# Fitting a nanobody to a DUF3644 domain

How does one protein hold a surface that is part grease and part charge? On our target, a DUF3644 domain-containing protein from Actinomycetes, the largely helical site set a tryptophan, leucines and small alanines beside acidic and basic side chains. A binder had to cover the first group while accommodating the second. All structures and binding effects here were model predictions, and experiments might show otherwise.

The target: MPRESYNVRILRSKAIASLRTGVAAFNGLDDDARTTTVLLHLQHAFEMLLKAILEAKKDAGVFDKRTQKSISLERAINRCQQIGAVKLTDEEAGVIRHLDAMRDAEQHWHLVVDEGLLYHNARTAVTLFDDLLQRVFSENLSDHIPK

The starting nanobody: EVQLLESGGGLVQAGDSLRLSCAASGRFFLLLIMGWFRQAPGKEREFVAAIIWPSGITYYADSVKGRFTISRDNAKNTVYLQMNSLKPEDTAIYYCAALVLTESDDSGYYRKNEYWGQGTQVTVSS

Predicted starting complex, target first:
Amino acid sequence: MPRESYNVRILRSKAIASLRTGVAAFNGLDDDARTTTVLLHLQHAFEMLLKAILEAKKDAGVFDKRTQKSISLERAINRCQQIGAVKLTDEEAGVIRHLDAMRDAEQHWHLVVDEGLLYHNARTAVTLFDDLLQRVFSENLSDHIPK
Amino acid sequence: EVQLLESGGGLVQAGDSLRLSCAASGRFFLLLIMGWFRQAPGKEREFVAAIIWPSGITYYADSVKGRFTISRDNAKNTVYLQMNSLKPEDTAIYYCAALVLTESDDSGYYRKNEYWGQGTQVTVSS
């Protein structure tokens, strides 16, 4: 029987671990670094997840042997929109792009992200992450996150 | 390769309104964020307002909330800052800034670059 590759398992495991860290930071920390930690780990989670999806679907563009570079998040988004078995929608791509833009704004422009806005975007992101896990890997996020 | 062109600054009196514009031009793949910063003489540059380009969601500094409105025209790659109820404290050089995805020389890779305009003076007299 065909088996999931080692690279797919590692990338998916890293994606789930990053998501858990982001969720834990949102729920458990009450300090000035909470917004930064949540945004960093949620964005990283999607980057790893999309790469795992592309590896699982055997997309040739995840790693370029010639340049030794992994694809950018934006290119991974575009490729996931084009793969029929994935069919990342424009709305779903927008969620990931918004999260990435919030992280960039916070890191590079030192914007203070409102707690309510952070909460809303984190809930939306976690829901999308779970939807993609189910869609592509037939897994549920609840199987990997306590409680 | 990306240029930000600000306009709309000037001298006004306290309580007046003013509208700034900033158009992005040049070679790029996608706008991510556009926004406004300001710097008064002898002070550090501070954030004013920003708009996340894909979603249209906006952010404001506390000092301008309720008085300033940021908006965009997607077709023109232009951001606007409507400044109402201006105060002498709003006097500054206003800079447009953008975070943009550009294509690197290596095909298939995108780079995030930050660009700044030259600034436009806003002076609010009492």

Numbering ran sequentially along each chain, without an antibody scheme. Mutated residues were always the binder's, and each trial was compared with the best design so far, the reference.

## Trial 1: positions 35 and 59

We began with serine in place of Gly35, which grazed the target's Trp109, and leucine in place of Tyr59, which lay against its Leu111 and Val113. The binder was predicted to grip more loosely than the reference. No reliable pose emerged, so neither mutation could be singled out.

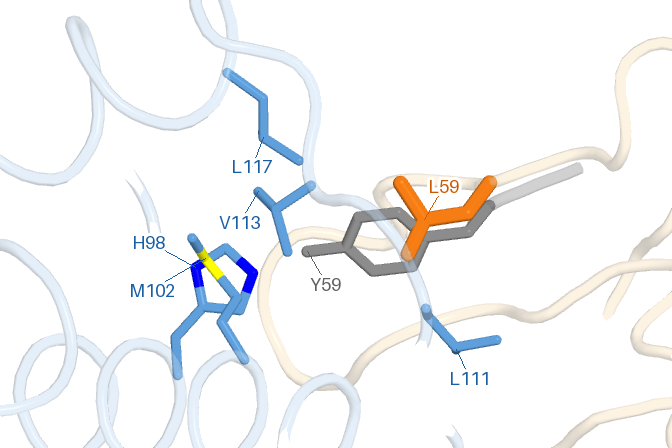
Leucine in place of Tyr59 near the target's Leu111 and Val113, with the old side chain gray, the new orange and target residues blue. These views use one predicted model apiece and draw its polar contacts as dashes; the text follows the consensus of the predictions, so the two can differ.

## Trial 2: position 54

Next came valine in place of Pro54, a CDR2 residue without a steady partner. The predicted result was a binder on par with the reference. Valine found no partner either, and the starting design stayed.

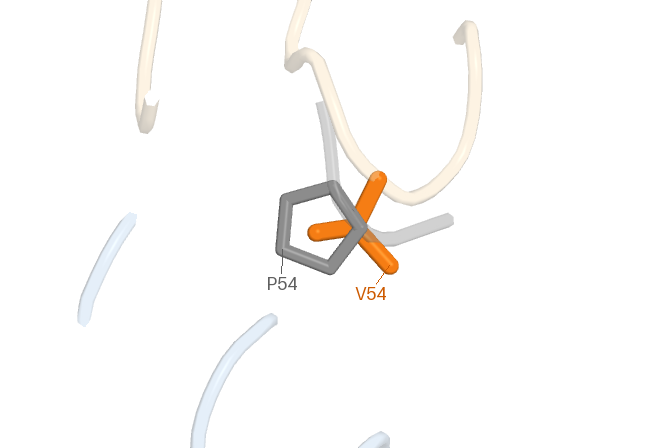
Valine in place of Pro54, with no target residue near enough to draw.

## Trial 3: positions 30 and 33

In CDR1, arginine went in place of Leu30, which brushed the target's Glu74 and Arg97, and valine in place of Ile33, which rested on its Ala105 and Trp109. Predicted affinity was far higher, and this became the reference.

Arg30 formed a salt bridge with the target's Glu74 and lay along its Arg97, despite their like charges. Val33 kept both old partners and added Ala101. The binder's Leu99 reached the target's His108 and Trp109, while its Glu114 lost a hydrogen bond to that tryptophan. Charge pairing and a closer fit may both have helped.

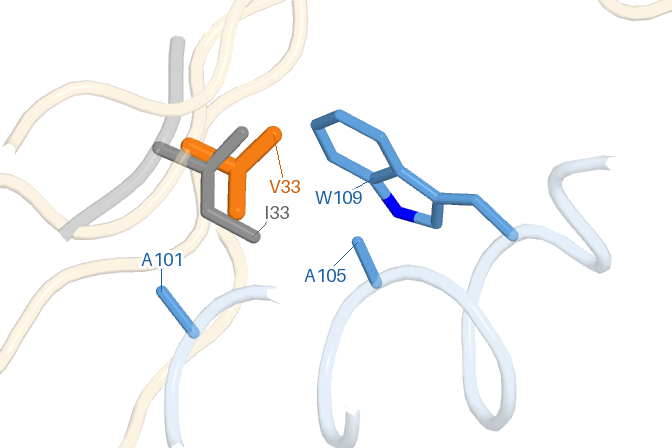
Valine in place of Ile33 beside the target's Ala101, Ala105 and Trp109.

## Trial 4: positions 107 and 112

CDR3 received threonine in place of Ser107, which skimmed the target's Arg75, and valine in place of Lys112, which bridged to its Asp100 and Asp104 near Arg103. In the model, the pair left the binder level with the reference, which stayed.

Thr107 made a backbone hydrogen bond to Arg75, and Val112 only grazed Asp104 and His108. The lost salt bridges were perhaps worth little beside a repelling arginine.

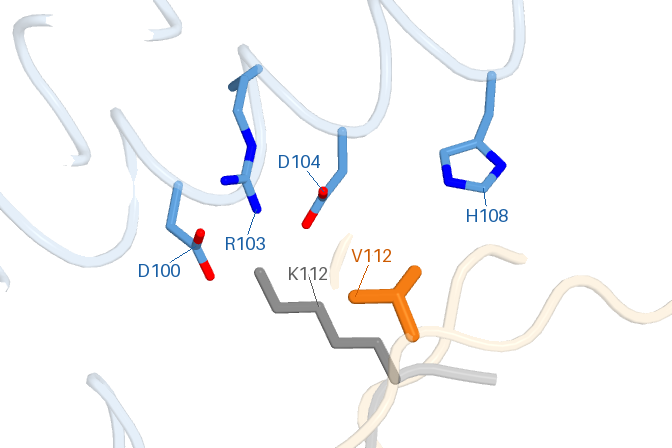
Valine in place of Lys112 near the target's Asp100, Arg103, Asp104 and His108.

## Trial 5: positions 31 and 110

This trial put asparagine in place of Leu31, which had no steady contact, and arginine in place of Tyr110, then lying against the target's Glu74. The affinity forecast pointed down.

Asn31 remained unengaged, while Arg110 gave up Glu74 for a hydrogen bond to the target's Ser72. That may have been a poor exchange, though Asn31 could also have disturbed its loop.

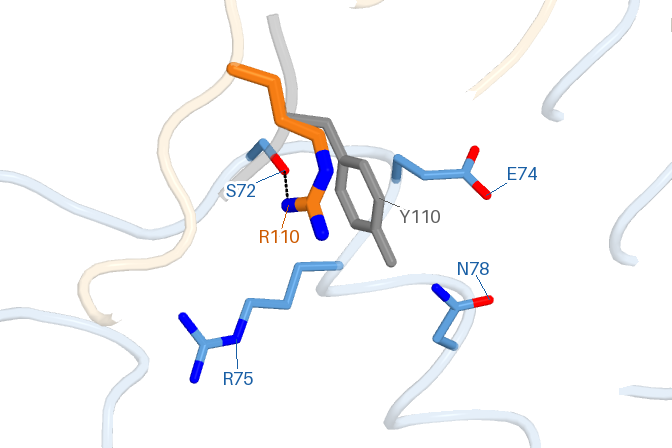
Arginine in place of Tyr110 near the target's Ser72, Glu74 and Arg75.

## Trial 6: positions 112 and 114

Here arginine stood in place of Lys112, partner of the target's two aspartates, and tryptophan in place of Glu114, at the fringe of its His108 and Trp109. What this did, in the model, was sharply reduce binding. Crowding was conceivable, but without a trustworthy pose the cause stayed open.

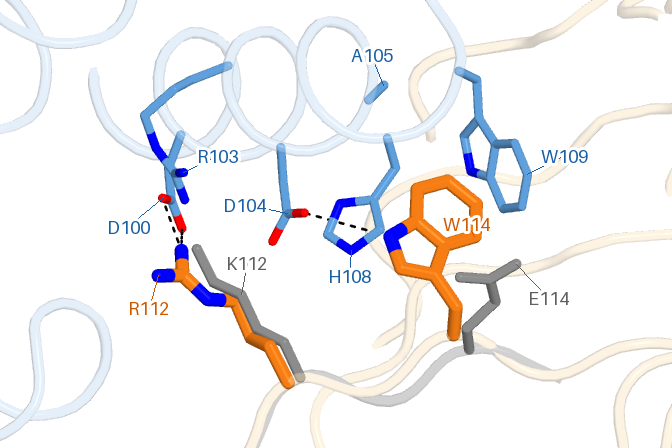
Arginine in place of Lys112 and tryptophan in place of Glu114 near the target's Asp104, His108 and Trp109.

## Trial 7: positions 33 and 114

We then had methionine in place of Val33, which covered the target's Ala101, Ala105 and Trp109, and valine in place of the lightly engaged Glu114. The expected grip was far looser than the reference's.

Met33 lost Ala101, Val114 merely brushed Trp109, and the binder's Leu99 left His108 and Trp109. A longer side chain at 33 may have held the surfaces apart, although the second mutation clouded that reading.

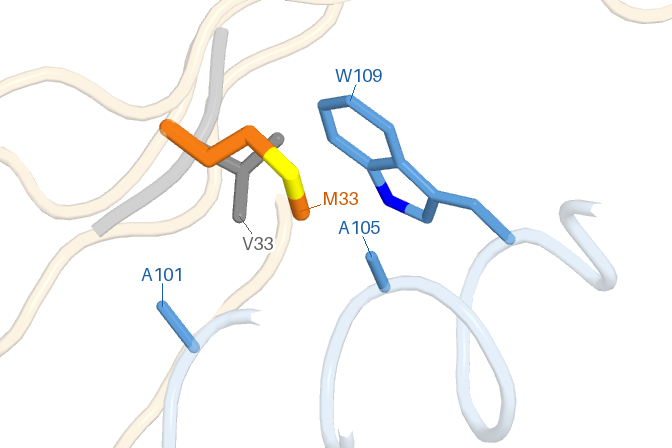
Methionine in place of Val33 beside the target's Ala101, Ala105 and Trp109.

## Trial 8: positions 110 and 112

The mutations were isoleucine in place of Tyr110, still against the target's Glu74, and valine in place of the salt-bridging Lys112. The prediction was a better binder, which became the reference.

Ile110 lay across the target's Glu74 and Arg75, and Val112 against its Asp104. The binder's Leu32 gained Ala101 and Asp104, and its Glu103 paired with Arg75, though Ile52 lost His98. Charged side chains have hydrocarbon stems, which these branched residues probably exploited. Trial 4 hinted that isoleucine mattered more, without isolating it.

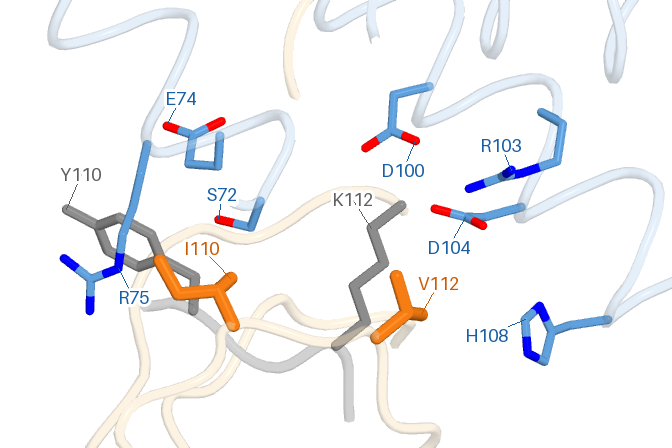
Isoleucine in place of Tyr110 and valine in place of Lys112 near the target's Glu74, Arg75 and Asp104.

## Trial 9: positions 59 and 109

Glycine went in place of Tyr59, which covered the target's Leu111 and Leu117, and lysine in place of Tyr109, which touched its Thr67, Lys69 and Ser72. Computed affinity was far lower.

Gly59 hardly reached Leu111, and Lys109 kept Thr67 but brought positive charge near Lys69. Lost hydrophobic cover and repulsion were both plausible causes.

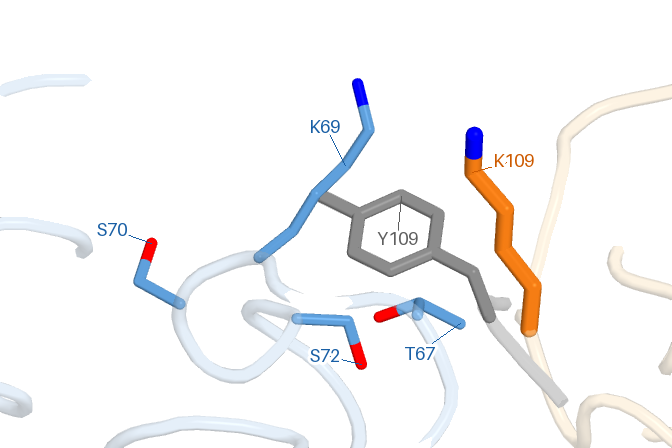
Lysine in place of Tyr109 near the target's Thr67, Lys69 and Ser72.

## Trial 10: positions 30 and 110

Next were serine in place of Arg30, salt-bridged to the target's Glu74, and arginine in place of Ile110, resting on its Glu74 and Arg75. Together they made the binder far inferior to the reference in predicted binding.

Ser30 held nothing steadily, and Arg110 turned toward the target's Asp100 and Asp104, close to Arg103. Its new salt bridges apparently could not make up for two residues leaving Glu74.

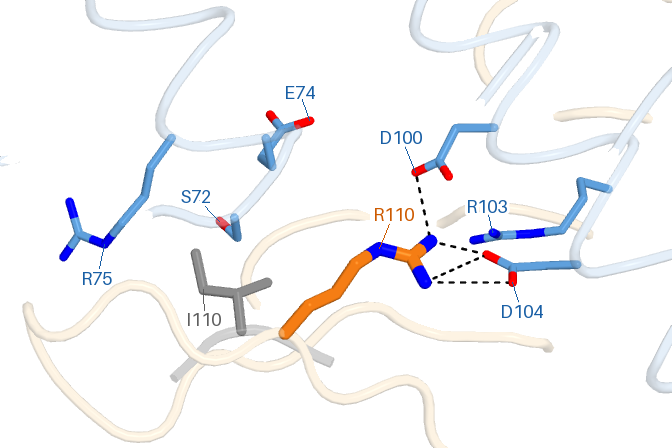
Arginine in place of Ile110 amid the target's Glu74, Arg75, Asp100, Arg103 and Asp104.

## Trial 11: position 35

This trial had arginine in place of Gly35, at the edge of the target's Trp109. The affinity forecast dropped steeply, and no dependable pose was found. A long, charged side chain probably had no room there.

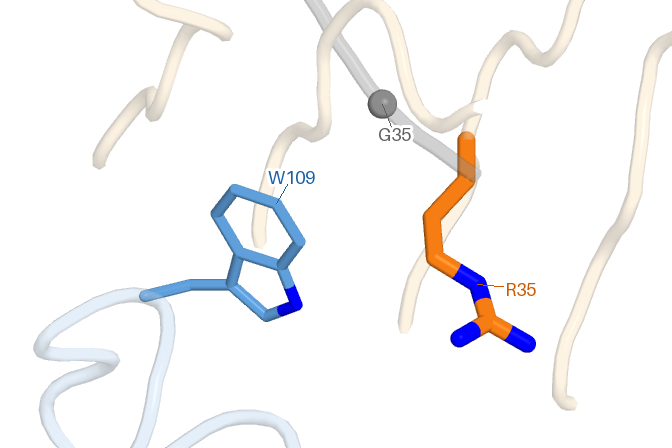
Arginine in place of Gly35 beside the target's Trp109.

## Trial 12: positions 29 and 54

Proline went in place of Phe29, which leaned on the target's Glu74, and asparagine in place of Pro54, by now against its Arg97 and Ala101. The computed effect was to reduce binding.

Pro29 lost steady contact, and Asn54 only skimmed the target's Gly94, Arg97 and His98. Those losses seemingly outweighed new packing by the binder's Ile52 and Leu99.

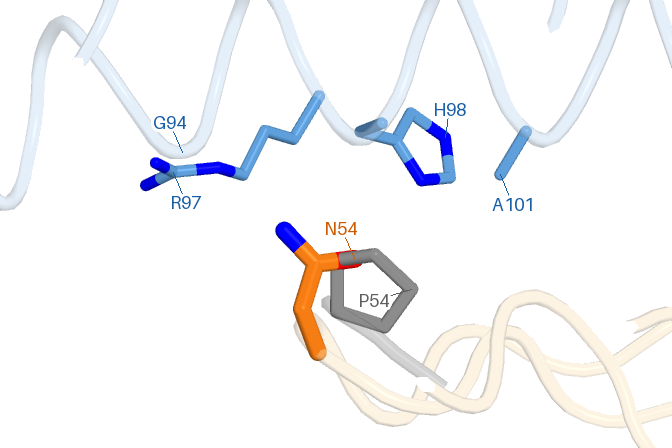
Asparagine in place of Pro54 near the target's Gly94, Arg97, His98 and Ala101.

## Trial 13: position 54

We returned to valine in place of Pro54, which touched the target's Arg97 and Ala101. The binder was predicted to grip more tightly, and became the reference.

Val54 settled against Arg97 and His98. The same mutation had been neutral in trial 2, so intervening changes had presumably brought this position within useful reach.

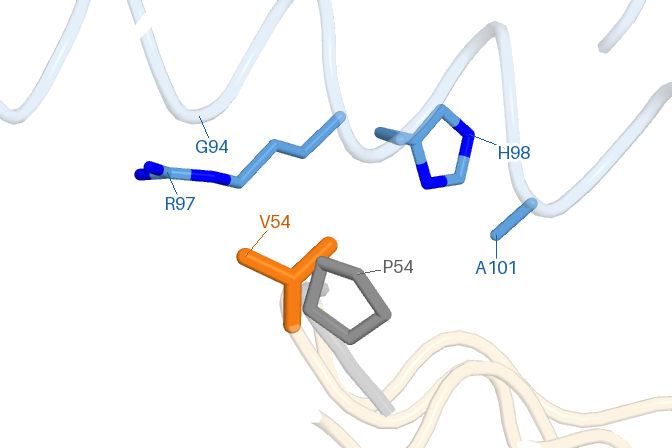
Valine in place of Pro54 near the target's Arg97, His98 and Ala101.

## Trial 14: positions 50 and 52

CDR2 received tyrosine in place of Ala50, which sat on the target's Trp109, and leucine in place of Ile52, which met its His98 and Ala101. The prediction was a much poorer binder.

Leu52 kept its partners, but Tyr50 traded Trp109 for Ala105 and Leu111, and the binder's Val54 and Ser55 lost their packing on the target. The bulky ring may have displaced the loop.

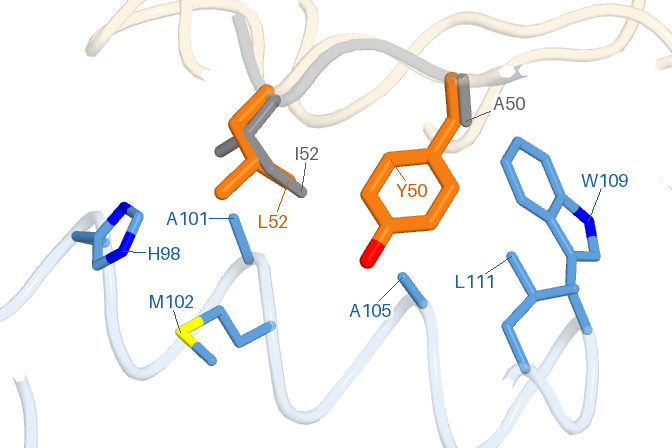
Tyrosine in place of Ala50 and leucine in place of Ile52 near the target's His98, Ala105, Trp109 and Leu111.

## Trial 15: position 35

Here lysine stood in place of Gly35, just touching the target's Trp109. Predicted affinity was far lower, with no credible pose. As with serine and arginine, the likeliest explanation was lack of space.

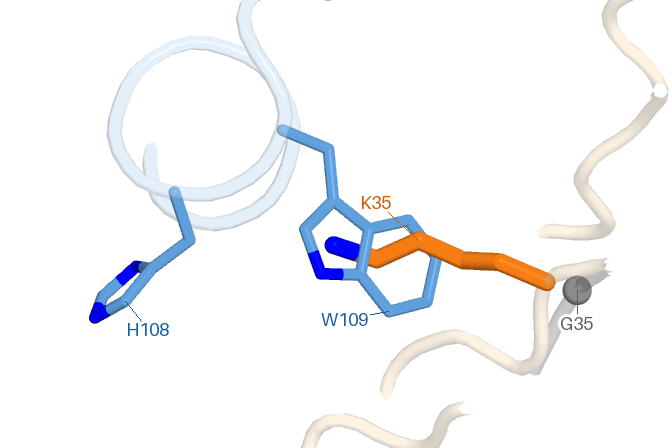
Lysine in place of Gly35, laid onto the earlier design's pose, near the target's His108 and Trp109.

## What this target wants

The best design came from trial 13, with a confidently modelled interface and far better predicted binding than the start. It carried Arg30, Val33, Val54, Ile110 and Val112.

Its sequence: EVQLLESGGGLVQAGDSLRLSCAASGRFFRLLVMGWFRQAPGKEREFVAAIIWVSGITYYADSVKGRFTISRDNAKNTVYLQMNSLKPEDTAIYYCAALVLTESDDSGYIRVNEYWGQGTQVTVSS

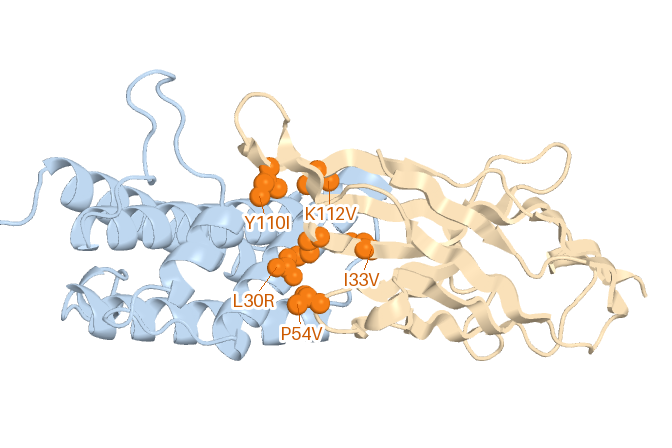
The final complex, with the target pale blue, the binder pale orange and the mutated side chains as orange spheres.

The predictions favored enclosing the target's Trp109 with the binder's Val33, Phe37, Ala50, Ala97 and Leu99, keeping 33 and 50 compact and 35 a glycine. They favored branched hydrophobic residues at binder positions 52, 54 and 57 around the target's His98, with Ser55 supplying a hydrogen bond, and the aromatic Phe47 and Tyr59 over its Leu111.

At the target's Glu74 and Arg75, the preferred binder combined Arg30 and Glu103 for charge pairing with Phe29, Leu101 and Ile110 for packing. Salt bridges to the target's aspartates appeared dispensable. Above all, the predictions argued against positive charge at binder position 35 and, less directly because those mutations came in pairs, against arginine at 110, bulk at 50 and removing the tyrosines at 59 and 109.